The target is a bacterial carrier domain-containing protein: MEQKIIGIILHEVSELNEQLDHKVAIENGENAGLYGLTGVLDSLGLVTLIVAVEQAIEDELGLAISLADERAMSQKNSPFRTIGTLADYIVKVSQEEA

The starting binder is a nanobody, numbered sequentially along its chain: QVQLQESGGGLVQPGGSLRLSCAASGSISSDDFVGWYRQAPGKQREPVAISISEGNPAYAEPVKGRFTISRDNAQNKVYLQMNSLKPEDTAVYYCWLKRFRSSRHSWGQGTQVTVSS

Structure prediction before any mutation:
Amino acid sequence: MEQKIIGIILHEVSELNEQLDHKVAIENGENAGLYGLTGVLDSLGLVTLIVAVEQAIEDELGLAISLADERAMSQKNSPFRTIGTLADYIVKVSQEEA
Amino acid sequence: QVQLQESGGGLVQPGGSLRLSCAASGSISSDDFVGWYRQAPGKQREPVAISISEGNPAYAEPVKGRFTISRDNAQNKVYLQMNSLKPEDTAVYYCWLKRFRSSRHSWGQGTQVTVSS
């Protein structure tokens, strides 16, 4: 499941990159920075990505999850820092929503 | 599903101001994300301003300092104050709502803003 989620995130990030001046380094796989100190996304870019990922997870995996949460975004150790941490967070949220 | 209806668009000269309003058919929670996107001809829809939670606004770089998002959850309204308008701001503006703890989000029908002499 986690590898499938990483693949979904990579696809959505590659789509978003077409609109970005400063692109996410998707070649780094799950270590690619998204948000925060080493990330390239601002708050609007992050929201755009997580909404797209929520939809793709529902479409491909049948899971209705919600990632849009100001508290998660504002944490120093945000789950949105990298593709890998986002994937871990999605797994965690999907287990808690069961 | 919440329905969203925008108003306040129109034709304005460069340097002018407009205030967009968005009426929601249901309640807006303080944890919901609400905002404004825009779509210019031949371009993809892009975010303009999002209230990430009540009182926590984020803005696209081209509009910082010129646009202000606000919300009135008691009246189920969202506003966008647009000052110092430029021809580049010409687009259809869409109100947007993303529900907290839900995959659901909603779009308005859009309101045209045209900045031209």

Every structure and binding outcome here is a computed prediction, with no experiment behind it.

Problem: Would you keep or drop Ser103→Asp, a mutation in the binder's CDR3 loop?

Solution: Drop it; predicted binding suffers. Ser103 hydrogen-bonds to the target's Glu58. Aspartate rests against the target's Ala64 but puts a negative charge beside that glutamate, probably turning an attraction into a repulsion. The binder's Phe33 and Phe100 also lose contacts. The starting design remains the baseline, the one to beat.

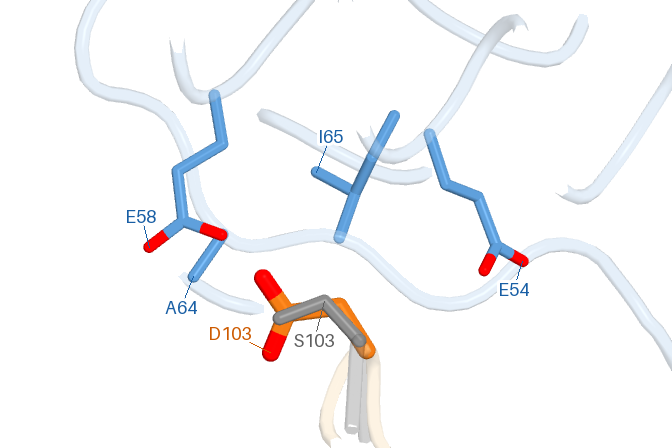
Ser103→Asp, with the old side chain in gray, the new one in orange, and target residues including Glu58 and Ala64 in blue. Dashes in these pictures mark polar contacts in a single prediction; the description keeps to bonds found in a majority of the models.

Problem: Would Lys98→Arg, also in CDR3, strengthen the binder's grip?

Solution: No, the modelled grip is far weaker. Lys98 forms a salt bridge with the target's Glu54, hydrogen-bonds to its Ser66 and lies against its Ala68. With arginine, no reliable bound arrangement emerges. The charge is unchanged, so the larger, flatter end of the side chain may simply not fit.

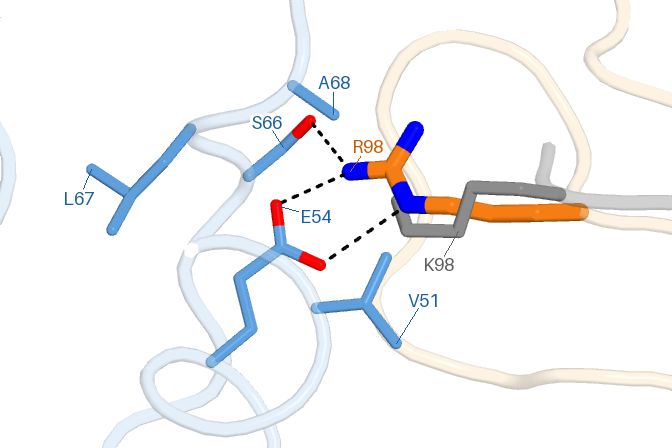
Lys98→Arg, shown with the target's Glu54, Ser66 and Ala68.

Problem: What is the expected affinity change for Ser53→Val in CDR2?

Solution: A large decrease. Ser53 sits against the target's Glu70, while the valine mutant cannot be placed on the target with any certainty. A branched, greasy side chain may be a poor neighbor for a carboxylate, though there are no trustworthy new contacts to confirm this.

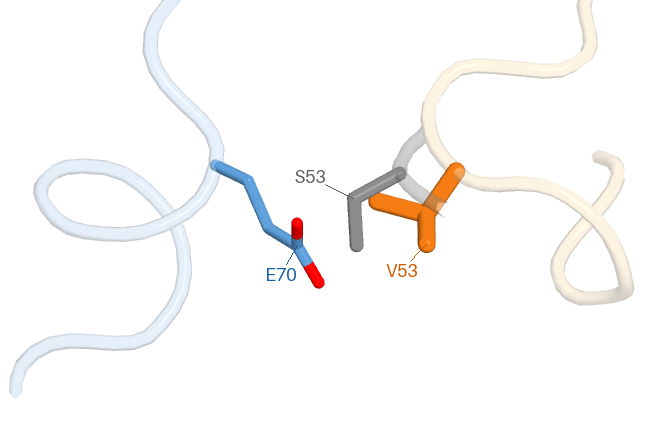
Ser53→Val, shown with the target's Glu70.

Problem: Would ordering the CDR2 mutant Ile50→Leu give me a better binder than I have now?

Solution: No, it is predicted to be equivalent. Isoleucine touches the target's Leu44, and leucine reaches its Val47 as well. Either side chain seems to suit this hydrophobic stretch of helix, and the extra contact brings no clear gain. The baseline keeps Ile50.

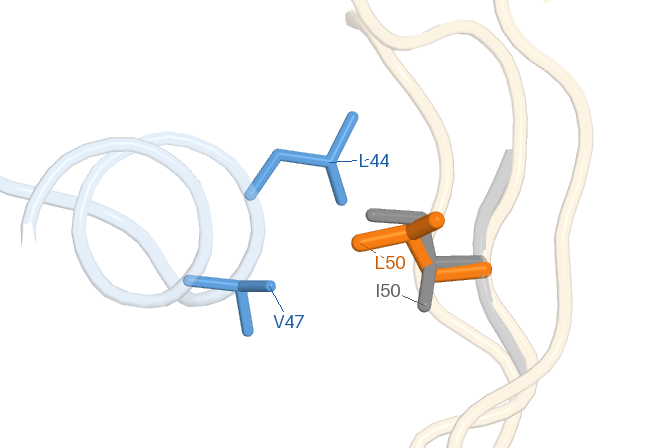
Ile50→Leu beside the target's Leu44 and Val47.

Problem: Would Ile52→Gly/Phe100→Leu/Ser102→Glu, spanning CDR2 and CDR3, tighten or loosen the grip?

Solution: Loosen it greatly, according to the prediction, which yields no convincing complex. In the baseline, Ile52 lies against the target's Glu70 and Met73, Phe100 meets its Asp69, and Ser102 has a backbone hydrogen bond with its Ser66. Losing hydrophobic bulk could hurt, as could adding negative charge near an acidic surface, but this mutant cannot separate the effects.

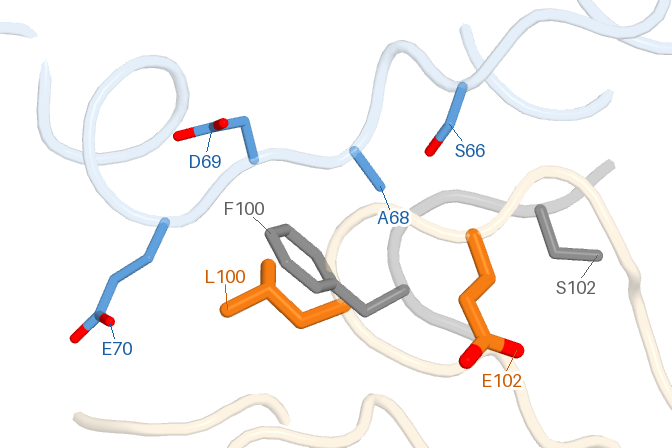
Phe100→Leu and Ser102→Glu, shown with the target's Ser66, Ala68, Asp69 and Glu70.

Problem: Would you keep or drop Asn56→Tyr in CDR2?

Solution: Drop it; computed binding gets worse. Asparagine hydrogen-bonds to the target's Glu70, whereas tyrosine only leans on it, and the nanobody shifts position. The binder's Ser53 picks up a hydrogen bond to Glu70, but its Phe33 and Ile52 lose contacts, and its Glu61 ends up near the target's similarly charged Asp42. The bulky ring seems to unsettle much more than its own site.

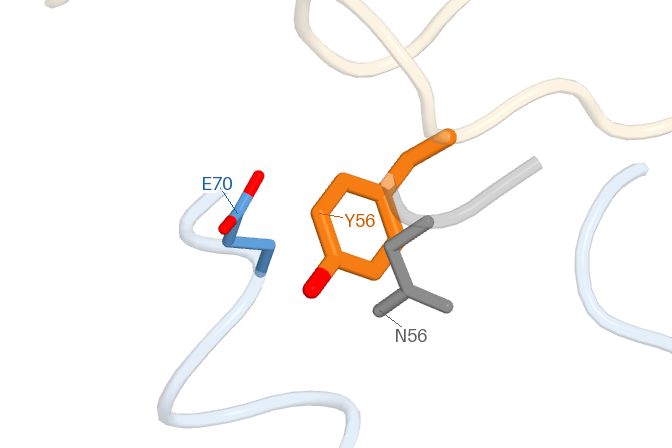
Asn56→Tyr next to the target's Glu70.

Problem: Would Lys98→Met in CDR3 strengthen the hold on the target?

Solution: No, the predicted hold weakens sharply, and there is no dependable binding mode. Methionine is long and flexible like lysine, but it has no charged tip to offer the target's Glu54 or Ser66. A similar shape is apparently not enough.

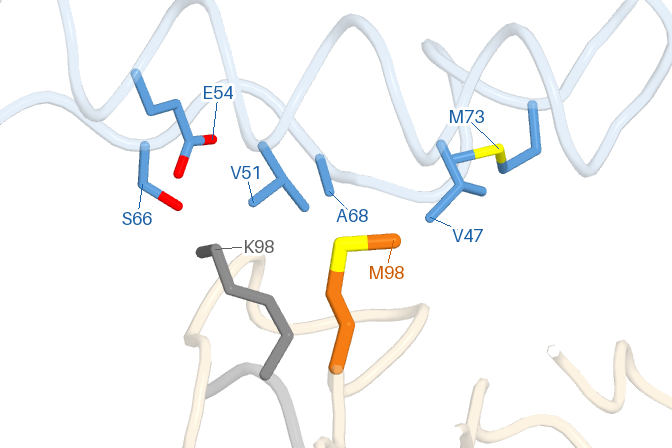
Lys98→Met, with target residues including Val51, Glu54, Ser66 and Ala68.

Problem: What affinity change should we expect from Lys98→Gln at the same position?

Solution: A decrease. Glutamine stays against the target's Ala68 and hydrogen-bonds to its Glu54, but the salt bridge and the bond to its Ser66 are gone. New contacts from the binder's Pro47, Ser103 and His105 do not make up the difference. Taken with arginine and methionine, this suggests that the site prefers a side chain both slender and positive.

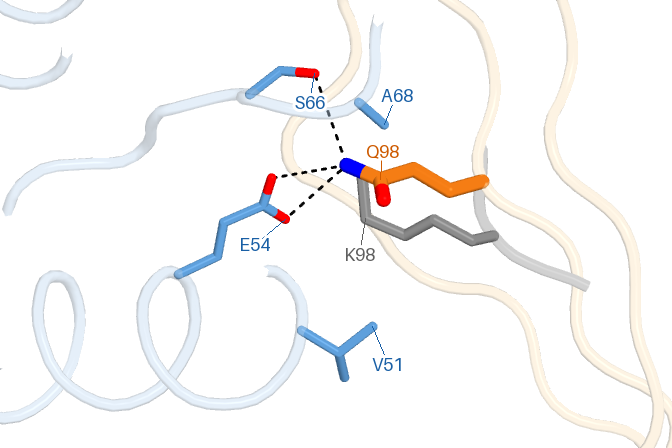
Lys98→Gln among the target's Val51, Glu54, Ser66 and Ala68.

Problem: Would ordering His105→Gln, in CDR3, get me a better binder?

Solution: Yes, the prediction is a better binder. Histidine only grazes the target's Val51, while glutamine settles against it. A flexible chain may follow the helix surface more easily than a rigid ring does. Gln105 joins the baseline.

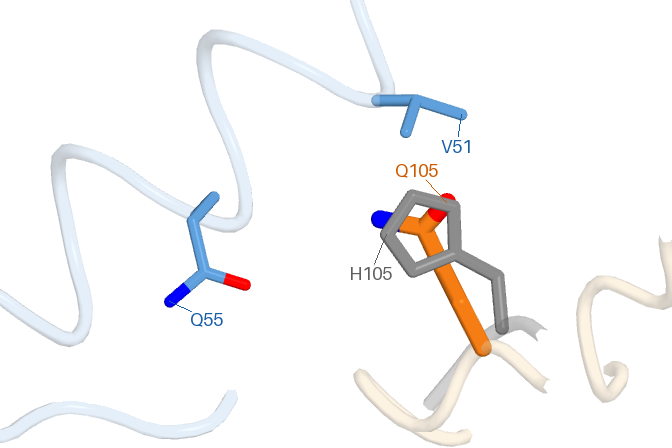
His105→Gln near the target's Val51 and Gln55.

Problem: Would Phe33→Leu in CDR1 tighten or loosen the grip?

Solution: It is predicted to loosen it. The phenylalanine ring spans the target's Val47, Ala68, Asp69 and Met73, and leucine retains only Ala68. Among other rearrangements, the salt bridge from the binder's Asp31 to the target's Arg71 disappears, and the binder's Glu61 approaches the target's Asp42. Leucine is hydrophobic too, but probably too small to cover this patch.

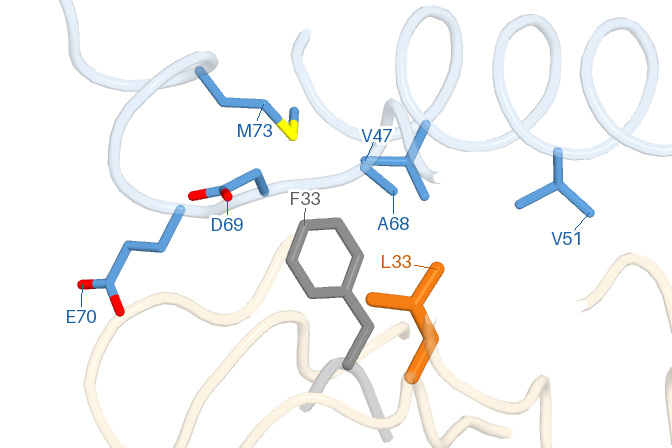
Phe33→Leu, with target residues including Val47, Ala68, Asp69 and Met73.

Problem: Would you keep or drop the CDR3 mutant Arg101→Leu?

Solution: Either way; modelled binding hardly shifts. Both residues make a backbone hydrogen bond to the target's Ser66, which may explain why such different side chains fare alike. The baseline stays with Arg101.

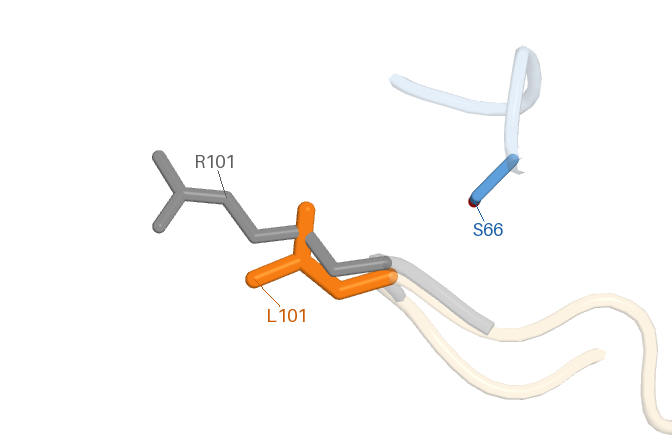
Arg101→Leu alongside the target's Ser66.

Problem: Would Ser103→Thr in CDR3 strengthen the grip?

Solution: Yes, it strengthens predicted binding. Threonine preserves serine's hydrogen bond to the target's Glu58, and adds a backbone hydrogen bond to its Gln55 and a contact with its Ala64. The likely advantage is that the hydroxyl survives while an extra methyl group fills a little space. Thr103 is carried forward with Gln105.

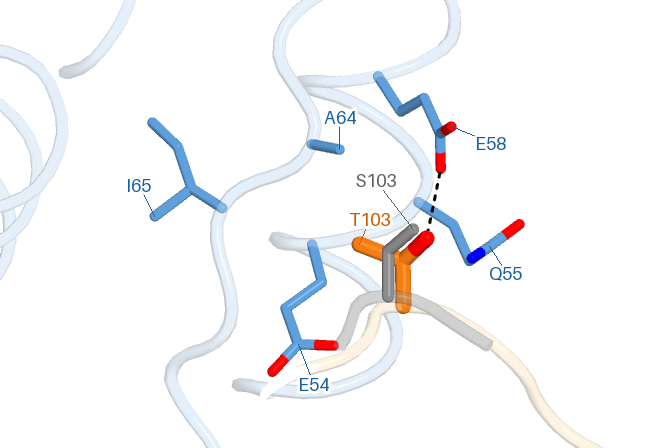
Ser103→Thr, with target residues including Gln55, Glu58 and Ala64.

Problem: What is the expected affinity change for Ser53→Lys in CDR2?

Solution: A decrease. Like serine, lysine touches the target's Glu70, but it forms no salt bridge despite the opposite charges. The contacts do not explain the loss. Since valine also does poorly here, the position may favor a small polar residue.

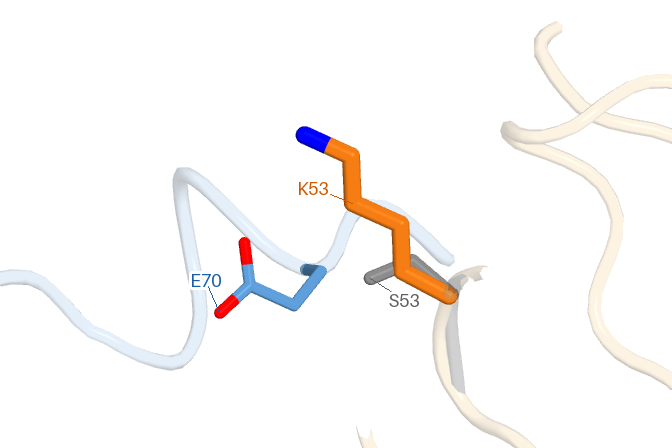
Ser53→Lys beside the target's Glu70.

Problem: Would ordering Asp31→Ser/Phe33→Ile/Arg101→Asn, across CDR1 and CDR3, give me a better binder?

Solution: No, it is computed to be much worse. Ser31 gives up the salt bridge to the target's Arg71, and Ile33 merely brushes the target's Ala68 where phenylalanine covers a broad patch. Asn101 trades the backbone bond with the target's Ser66 for one with Ala68 and touches Asp69, while the binder's Ile52 and Ser53 come away from the target's Glu70. The CDR1 losses are plausible causes, though no mutation is isolated here.

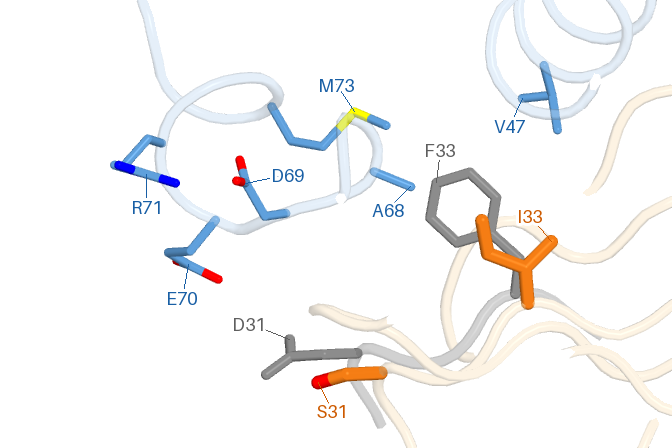
Phe33→Ile and Asp31→Ser, with target residues including Val47, Ala68, Arg71 and Met73.

Problem: Would Thr103→Arg in CDR3 tighten or loosen the hold?

Solution: Loosen it, by a large predicted margin. Arginine does form a salt bridge with the target's Glu58, but it loses threonine's contacts with Gln55 and Ala64, and the binder's Trp96 parts from the target's Val51. A compact hydroxyl-bearing residue seems to fit here better than the charged alternatives, aspartate and arginine.

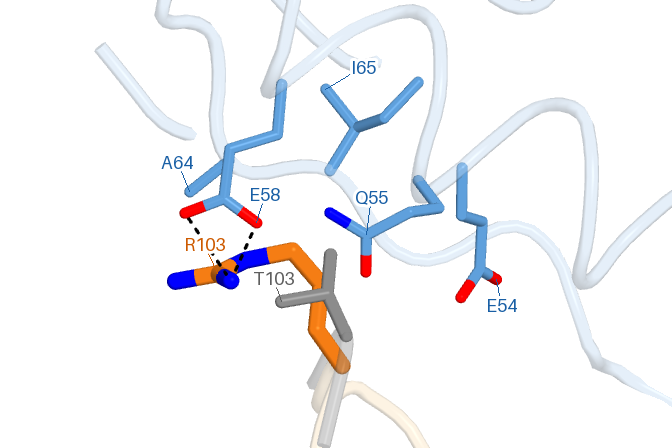
Thr103→Arg, with target residues including Gln55, Glu58 and Ala64.

Problem: Would you keep or drop Ile52→Leu/Gly55→Asp/Arg101→Gly, in CDR2 and CDR3?

Solution: Keep it; predicted binding improves. Leu52 holds on to the target's Glu70 and Met73, though it loses the contact that isoleucine has with Val47 in this baseline. Position 55 makes no consistent contact before or after, and Gly101 retains the backbone bond to the target's Ser66. Elsewhere, the binder's Phe33 and Asn56 gain packing against the target's Glu70, and its Trp96 reaches the target's Val47. The loops may be settling more snugly, but no single mutation can take the credit. All three are carried forward.

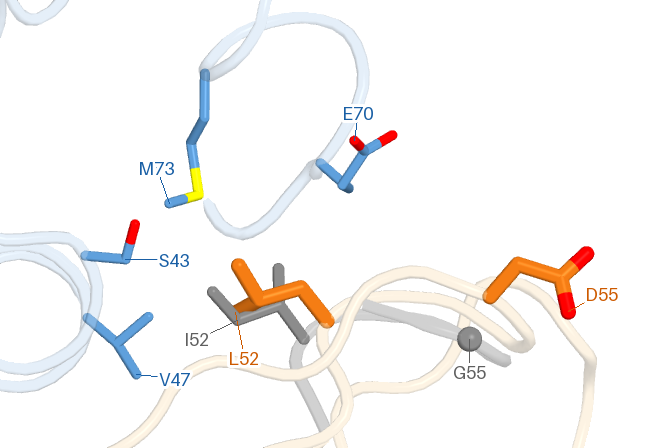
Ile52→Leu and Gly55→Asp, shown with the target's Ser43, Val47, Glu70 and Met73.

The best design overall combines Ile52→Leu/Gly55→Asp/Arg101→Gly/Ser103→Thr/His105→Gln. Its interface is modelled with confidence, and it is predicted to bind far better than the starting nanobody: QVQLQESGGGLVQPGGSLRLSCAASGSISSDDFVGWYRQAPGKQREPVAISLSEDNPAYAEPVKGRFTISRDNAQNKVYLQMNSLKPEDTAVYYCWLKRFGSTRQSWGQGTQVTVSS

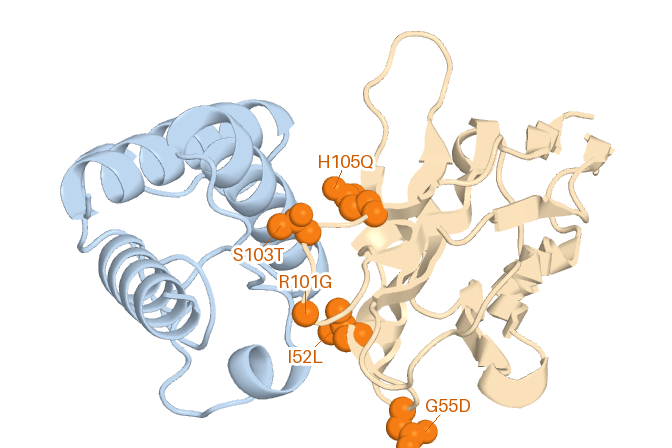
The final complex, with the target in pale blue, the binder in pale orange, and side chains that differ from the start as orange spheres.

Against this target, the predictions favor a binder built around a broad aromatic ring at position 33 and a lysine at 98 paired with the target's Glu54. At 103 they prefer threonine, which bonds to the target's Glu58 while fitting against its Ala64, and at 105 a glutamine lying on its Val51. Hydrophobic binder residues at 47, 50, 52 and 96 cover the target's Leu44, Val47, Val51 and Met73. Facing the target's Glu70, the modest polar side chains of Ser53 and Asn56 do best. The binder's Asp31 is worth retaining opposite the target's Arg71, although it is never changed alone, while position 101 works through the backbone and appears to allow variety.

The predictions argue against shrinking Phe33, replacing Lys98, enlarging residue 53 or 56, and putting a charge at 103. Although this face of the target is rich in acidic residues, adding positive charge at 53 or 103 lowers predicted binding. The favored changes preserve the key polar contacts and improve the fit around them.